A minibinder against the methyltransferase RsmD

The target was bacterial RsmD, which methylates guanine 966 of 16S ribosomal RNA.

Target sequence: MRVIGGTARGHRLKAPRGMRTRPMADKIREALFSMLDSLGVRPRRVADLYAGSGAIGIEALSRGAEWVDFVERSPAACAVIRENLEHTGFRDRAAVHCTTVTSFLARRGAVDVPYDFIIMDPPYADPQILTMMAAVARWPAASDGAVLVVGHSPRVALPETLDGLERLRDRCHGDSCVAIYRLQRGAASGASAMET

Starting design, 89 residues: MIKIVKNDGELFISNKFKLDGKEYMLLGNADKDDDVYLFFIYDIKKKKIVASMWYHPEDEREELEDVDEKHKKVLLDVLEEFKEYKKKQ

In silico complex, binder last:
């Protein structure tokens, strides 16, 4: 696999050896970033949850993201992400967290600069995706208006809305789908929904 | 009684229930590598999380977010049932 666009375009990325980490194919990553461009979405502060090889988060860095936090539970995959960051020159704009997503979300409360872009491409199917989407929707480190990208199987019907997440796009290619959501938390600072 | 499902070494909950005539979904996740368990009550009609709990098994500590007392009771009852399930594993 390789970086498709931006400043590191053409760089090859390593996949974890002997690990069954399933990286998003180049075509699906290209389609994702094309849809983001069409929506006017420019990732700046990124959380790459279930990062795998880090390909999606590294693509965001190549396209101008300021910072990516990579979350990956596999020590071998974490080492691969660190190698890929070194070889693309992005290590100073990223951190690799070798922990589970649930544990990362629990320990990372509100931050000075919240995430405006969150990637969730879990290896799991079905009900676990819903639970983790709910966790992101209520995550203090996610900004109002944050974009959530969910990788999923075409056999999984993701909801149109979930606790302020509103689906903007859902596109499949073969057995891989990506859904793009926007997180709308309403007006914690004075929403008109306070009507009597 | 909650329905616990095991998938690839991970325990999760995804089952419907009714409270005061309203339909909810109970969501939960506990990976064996997690140092925290996660539970939600999802209002199906409103499509909104109405209660959440993070449980820290090492500290035996519940961390609840601003919840209605009825929803809090549900989460605490679910946690006790989950603890009983784990003891038998």
């Amino acid at each position: 696999m390789r970086v498709i666009g931006g400043t590191a375009r053409g760089h090859r990325l390593k996949a974890p050896r002997g690990m069954r980490t399933r990286p998003m194919a180049d075509k699906i990553r290209e389609a994702l970033f094309s849809m983001l461009d069409s929506l006017g979405v420019r990732p700046r502060r990124v959380a790459d949850l279930y990062a795998g090889s880090g390909a999606i988060g590294i693509e965001a860095l190549s396209r101008g993201a300021e910072w990516v936090d990579f979350v990956e539970r596999s020590p071998a995959a974490c080492a691969v992400i660190r190698e890929n960051l070194e070889h693309t020159g992005f290590r100073d704009r990223a951190a690799v967290h070798c922990t589970t997503v649930t544990s990362f979300l629990a320990r990372r409360g509100a931050v000075d600069v919240p995430y405006d872009f969150i990637i969730m491409d879990p290896p799991y199917a079905d009900p676990q995706i819903l639970t983790m989407m709910a966790a992101v929707a209520r995550w203090p480190a996610a900004s109002d208006g944050a974009v959530l990208v969910v990788g999923h199987s075409p056999r999984v019907a993701l909801p149109e809305t979930l606790d302020g997440l509103e689906r903007l796009r859902d596109r499949c290619h073969g057995d891989s789908c990506v859904a793009i959501y926007r997180l709308q938390r309403g007006a914690a600072s004075g929403a008109s929904a306070m009507e009597t | 009684m909650i329905k616990i499902v095991k998938n690839d070494g991970e325990l999760f909950i995804s089952n419907k229930f009714k409270l005061d005539g309203k339909e909810y979904m109970l969501l939960g996740n506990a990976d064996k590598d997690d140092d925290v368990y996660l539970f939600f009550i999802y209002d199906i009609k409103k499509k909104k999380i109405v209660a959440s709990m993070w449980y820290h098994p090492e500290d035996e500590r519940e961390e609840l977010e601003d919840v209605d007392e009825k929803h809090k009771k549900v989460l605490l009852d679910v946690l006790e049932e989950f603890k009983e399930y784990k003891k038998k594993q």

Every structure and effect on binding described here was a computed estimate, and none was measured.

The starting design laid a sheet across the target's helices. Binder residues Phe12, Leu27, Phe40 and Ile49 covered the target from Pro127 to Arg138, while binder Val36 and Trp54 met the stretch from Thr102 to Ala106. An acidic patch formed salt bridges with target Arg73 and Arg107, and the backbone of strand 5 was hydrogen-bonded to target Asp163. Each step altered the baseline, the best binder so far.

Step 1. Asp33 to Glu was combined with Phe40 to Arg. Asp33, in a loop, had paired with target Arg73, and Phe40, on strand 4, had rested on target Thr131, Ala134, Ala135 and Arg138. In their presence, predicted binding was greatly diminished, and both substitutions were dropped. No reliable pose emerged. A positive charge beside target Arg138 was a plausible cause, though neither change was tested alone.

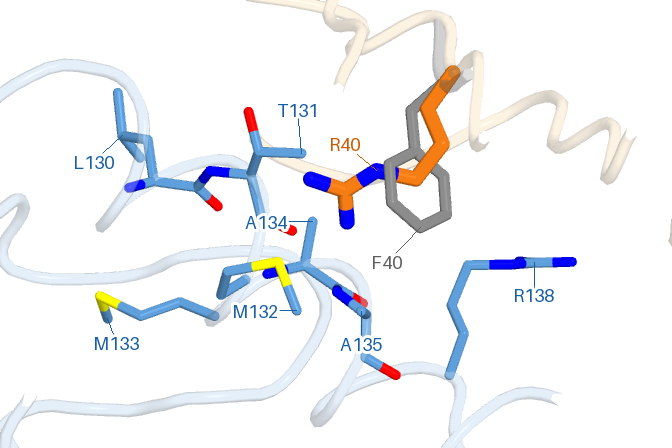
Phe40 (gray) to Arg (orange), overlaid on the earlier pose, with target residues including Ala134, Ala135 and Arg138 in blue. Here and below, any dashes link polar atoms that lie close in one sampled model; the text follows the consensus of the predictions, so the two can differ.

Step 2. Asp34 to Ile came with Lys48 to His. Loop residue Asp34 had hydrogen-bonded to target Thr100 and touched Thr102, while Lys48 had grazed target Asp163. The prediction was a large loss, and the baseline stood. Ile34 found no steady partner, and although His48 bonded to target Asp163, binder Lys47 lost its backbone bond there. Either disruption may have been responsible.

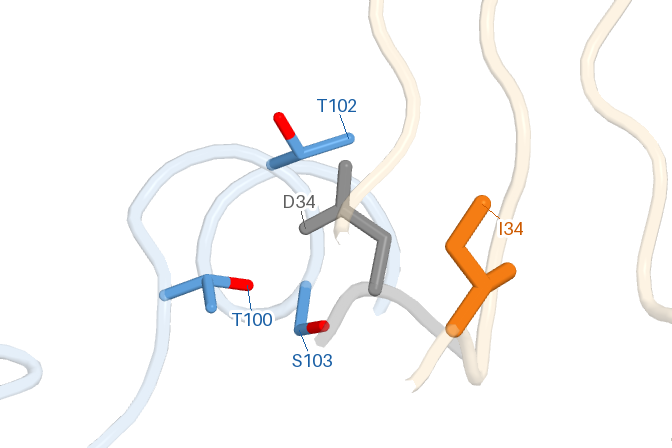
Asp34 to Ile, with target Thr100, Thr102 and Ser103.

Step 3. Asp31 to Glu lengthened a strand 3 side chain paired with target Arg73. Once it was introduced, the modelled interaction weakened, so Asp stayed. Glu31 kept the salt bridge and reached target Thr100, but binder Asp35 lost its hydrogen bond to target Ser103. The extra length perhaps unsettled the adjoining loop.

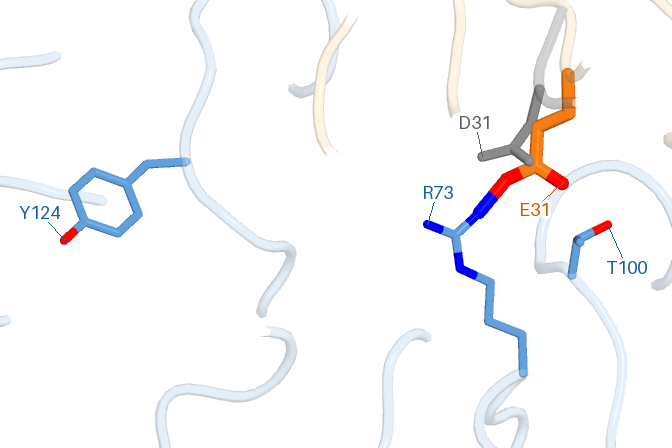
Asp31 to Glu, with target Arg73, Thr100 and Tyr124.

Step 4. Asn29 to Val changed a strand 3 residue that had only brushed target Thr102, Gln128, Thr131 and Met132. Incorporating it raised predicted affinity, giving a new baseline. Val29 settled against target Thr131 and Met132 and the pose shifted, with binder Asn7 reaching target Tyr124 and binder Glu10 hydrogen-bonding to target Thr102. Valine suits strands and nonpolar neighbours, but the gain may have come from the reseating as a whole.

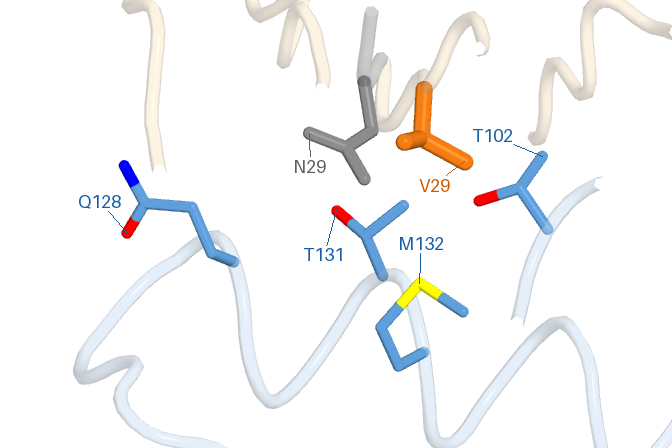
Asn29 to Val, with target Thr102, Gln128, Thr131 and Met132.

Step 5. His56 to Asn and Glu60 to Val altered positions on strands 5 and 6 that lacked steady target contact. With both present, computed binding was enhanced, and they were carried forward. Asn56 hydrogen-bonded to the backbone of target Ala106, Val60 had no regular partner, and binder Glu10 gained a bond to target Tyr50. These bonds possibly outweighed the contacts that binder Asp35 lost.

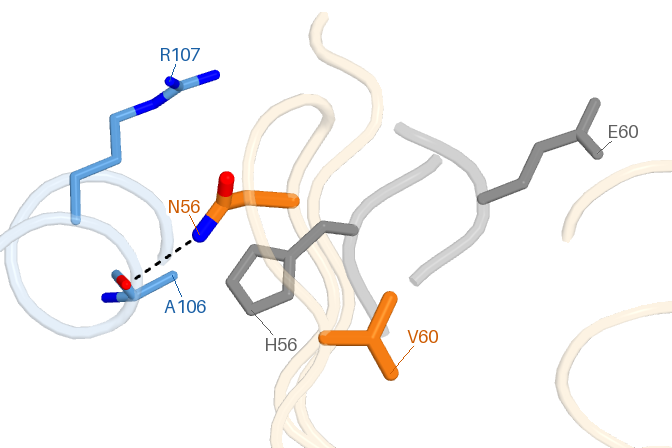
His56 to Asn and Glu60 to Val, with target Ala106 and Arg107.

Step 6. Gly9 to Tyr accompanied Phe12 to Trp. The loop glycine had skimmed target Arg73 and Thr100, and Phe12, on strand 2, had nestled among target Tyr124, Gln128, Thr131 and Met132. The predicted result was a heavy loss, and neither was kept. The variant could not be placed with confidence. Tryptophan may have overfilled the site, or the loop may have needed glycine's flexibility.

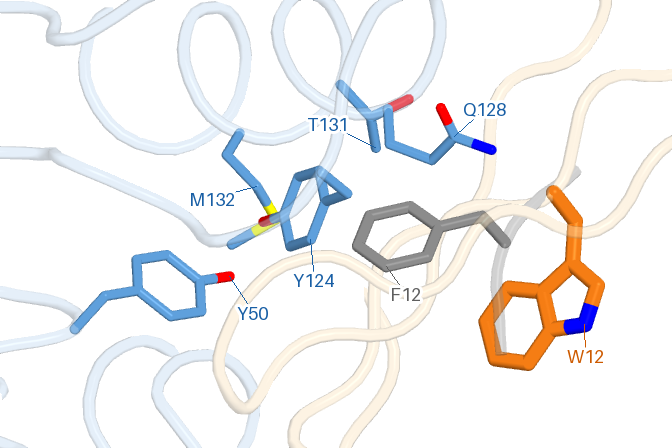
Phe12 to Trp, overlaid on the earlier pose, with target Tyr124, Gln128, Thr131 and Met132.

Step 7. Phe12 to Lys put a flexible, charged chain in place of the same ring. Once it was in, the predicted interaction weakened, and Phe was retained. Lys12 formed a salt bridge with target Asp126 and still touched Gln128, but left Tyr124, Thr131 and Met132. The charge pair apparently could not repay the lost packing.

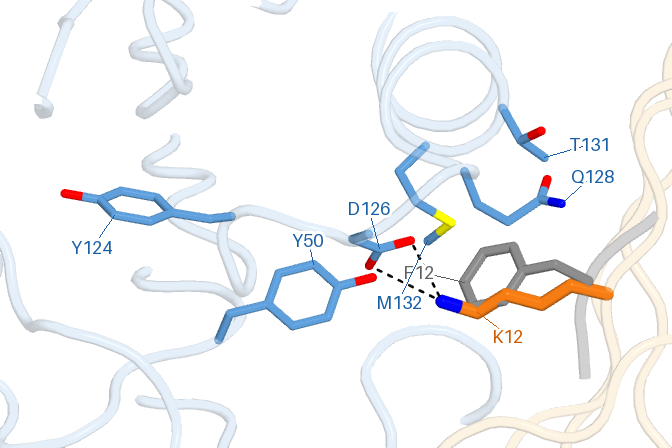
Phe12 to Lys, with target Tyr124, Asp126, Gln128 and Met132.

Step 8. Asp34 to Ala was paired with Arg61 to Gln. Asp34 by now had a salt bridge to target Arg107, and Arg61, on strand 6, leaned on target Pro140. Incorporating both left expected affinity about the same, and the baseline stood. Ala34 only grazed the target and Gln61 made no steady contact, suggesting that both original contacts were dispensable in this pose.

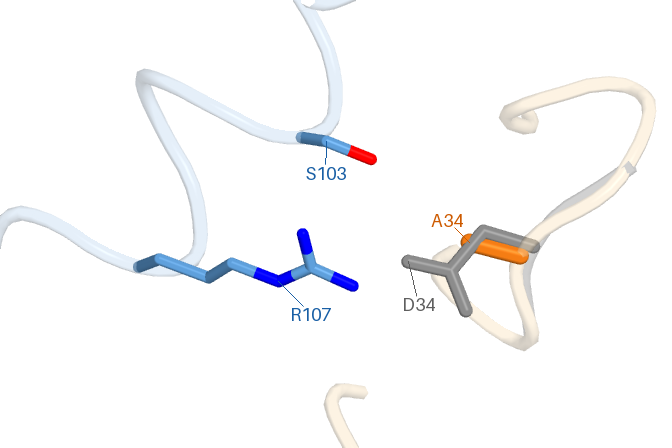
Asp34 to Ala, with target Ser103 and Arg107.

Step 9. Glu10 to Asp came with Glu65 to Lys. Glu10, on strand 2, had hydrogen-bonded to target Tyr50 and to the side chain and backbone of Thr102, while loop residue Glu65 had paired with target Arg138. In their presence, modelled binding fell sharply, and both substitutions were discarded. There was no dependable pose. Aspartate may have been too short for those bonds, and lysine may have been repelled by the arginine.

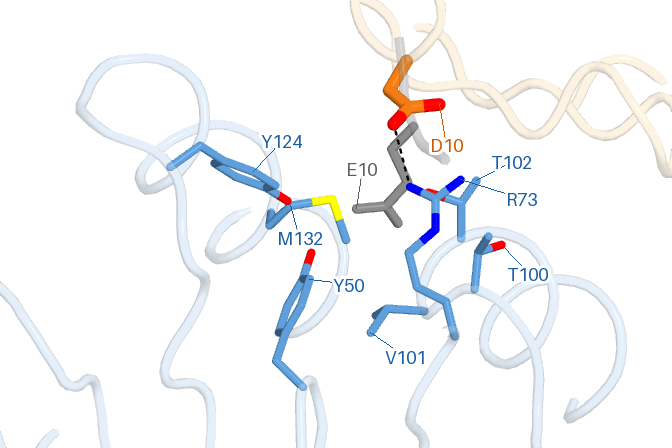
Glu10 to Asp, with target Tyr50, Thr100 and Thr102.

Step 10. Glu63 to Gln neutralized a strand 6 residue salt-bridged to target Arg138. The prediction was essentially no change, and Glu stayed. Gln63 lost the contact, while binder Glu58 paired with target Arg107. The old bridge was probably minor, or was offset by the new one.

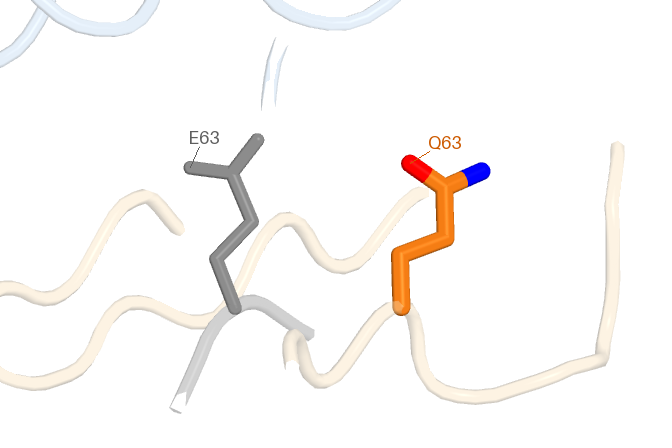
Glu63 to Gln, with the earlier binder overlaid on the new pose.

Step 11. Asn7 to Ile changed a strand 1 residue lying against target Tyr124. Once it was introduced, the computed interaction persisted much as before, and the baseline was kept. Ile7 touched target Gln128 as well as Tyr124, but this added packing seemed to count for little.

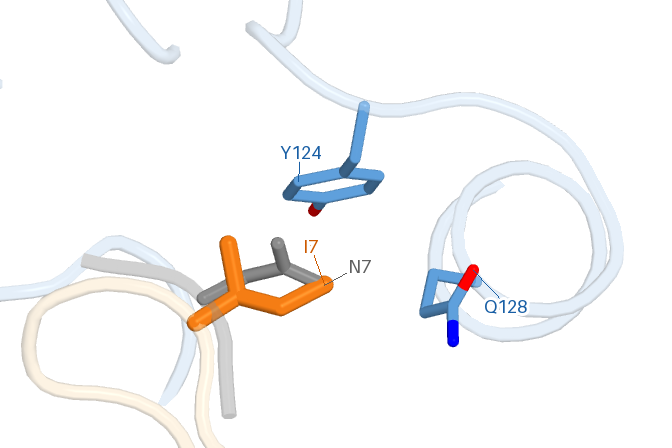
Asn7 to Ile, with target Tyr124 and Gln128.

Step 12. Phe12 to Ile replaced the ring amid target Tyr124, Gln128, Thr131 and Met132 with a smaller, branched group. Incorporating it reduced predicted affinity, and it was dropped. Of those partners, Ile12 held only Gln128. As with lysine, the likely cost was the ring's broad reach, which hydrophobicity alone did not replace.

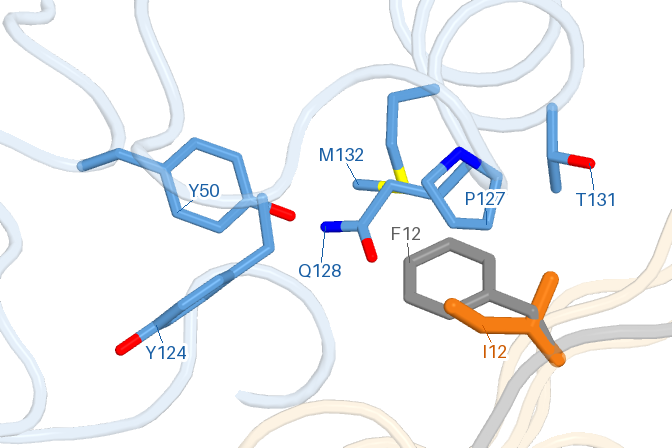
Phe12 to Ile, with target Tyr124, Gln128, Thr131 and Met132.

Step 13. Phe40 to Ala removed the ring lying on target Ala134, Ala135 and Arg138. With alanine present, predicted binding was greatly diminished, so Phe remained. No trustworthy pose was found. The target's two alanines offer a low, nonpolar patch that probably needed a large side chain to cover it.

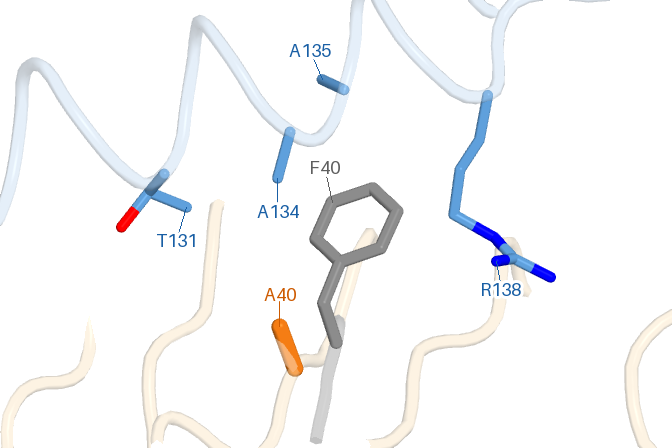
Phe40 to Ala, with target Thr131, Ala134, Ala135 and Arg138.

Step 14. Val29 to Asn restored the original residue where valine touched target Thr102, Thr131 and Met132. The computed verdict was little change, and Val stayed. Asn29 now packed against all three and hydrogen-bonded to target Thr131. Valine's earlier advantage thus seemed to depend on the surrounding sequence and pose.

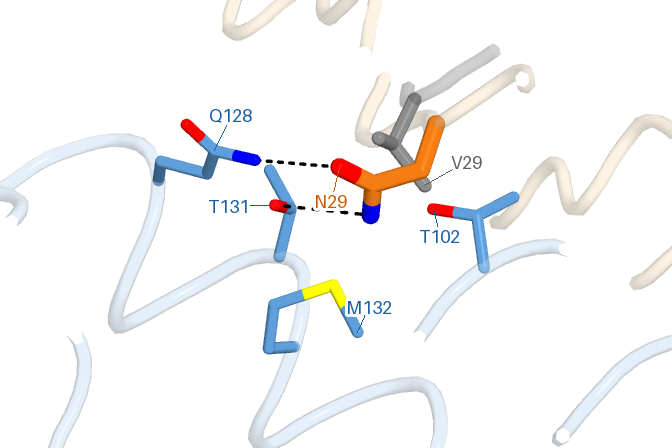
Val29 to Asn, with target Thr102, Thr131 and Met132.

Step 15. Glu10 to Asp was combined with Phe40 to Tyr. The glutamate had bonded to target Tyr50 and Thr102, and the ring had covered target Ala134, Ala135 and Arg138. Once both were introduced, the modelled interaction weakened greatly, and the baseline stood. No convincing pose remained. The shortened acid, shared with step 9, was suspect, but burying a tyrosine hydroxyl could also have been costly.

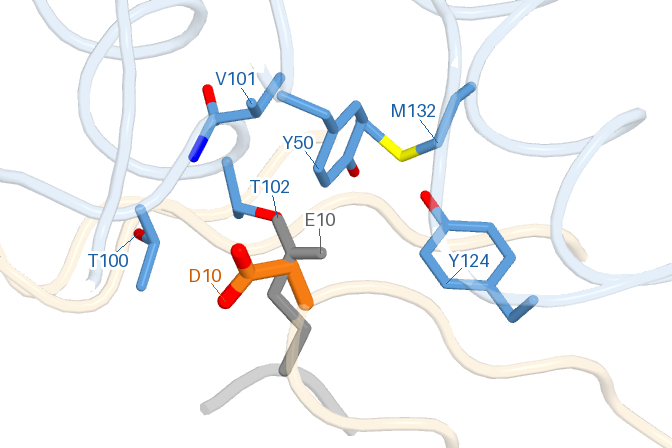
Glu10 to Asp, overlaid on the earlier pose, with target Tyr50, Thr100 and Thr102.

Step 16. Asp59 to Ser and Glu62 to Phe replaced two strand 6 acids without steady target partners. Incorporating them boosted predicted affinity, and both were kept. Ser59 merely brushed target Thr196, and Phe62 target Ala193 and Met194, too little to explain the gain. New packing elsewhere may have helped, as binder Val36, Leu38 and Pro57 reached target Ser103, Leu105 and Arg107, respectively.

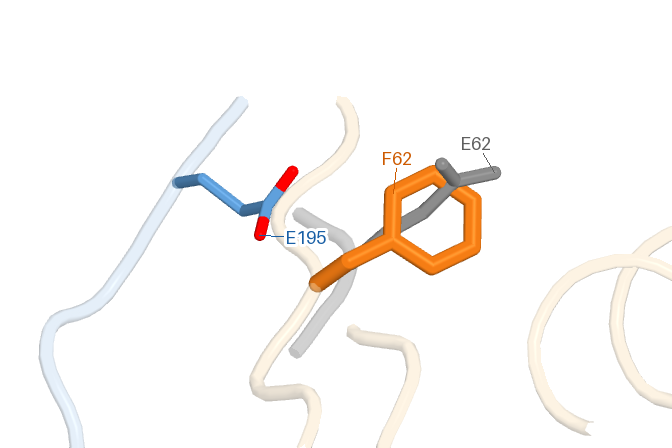
Glu62 to Phe, with target Glu195.

This last design was the best overall, with a confidently modelled interface and far better predicted binding than the start. It carried Asn29 to Val, His56 to Asn, Asp59 to Ser, Glu60 to Val and Glu62 to Phe.

Final design: MIKIVKNDGELFISNKFKLDGKEYMLLGVADKDDDVYLFFIYDIKKKKIVASMWYNPESVRFELEDVDEKHKKVLLDVLEEFKEYKKKQ

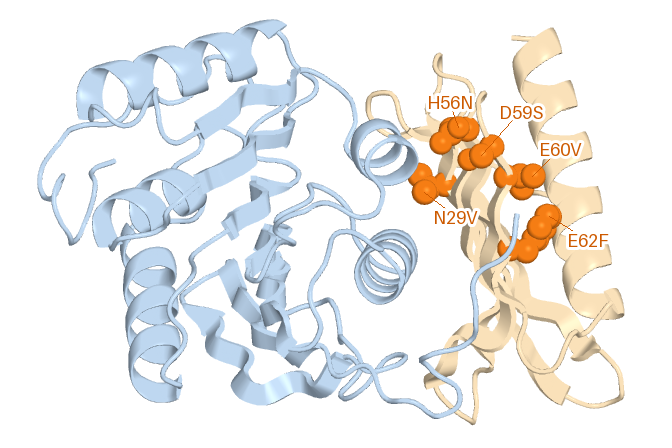
The final complex, with the target pale blue, the binder pale orange and the substituted side chains as orange spheres.

The predictions favored a sheet bearing two phenylalanines: Phe12 among target Tyr124, Gln128, Thr131 and Met132, and Phe40 over target Ala134, Ala135 and Arg138. They also favored a short acid at binder position 31 and probably a long one at 10, reaching target Tyr50 and Thr102, although Glu10 was never changed alone. Binder position 29 suited valine or, in the later setting, asparagine, and the paired substitutions between 56 and 62 helped without individual credit being assignable. The salt bridges from binder Asp34 and Glu63 appeared optional. The predictions disfavored replacing either ring with a smaller or charged group, and every variant that enlarged one also fared badly, though always alongside a second substitution.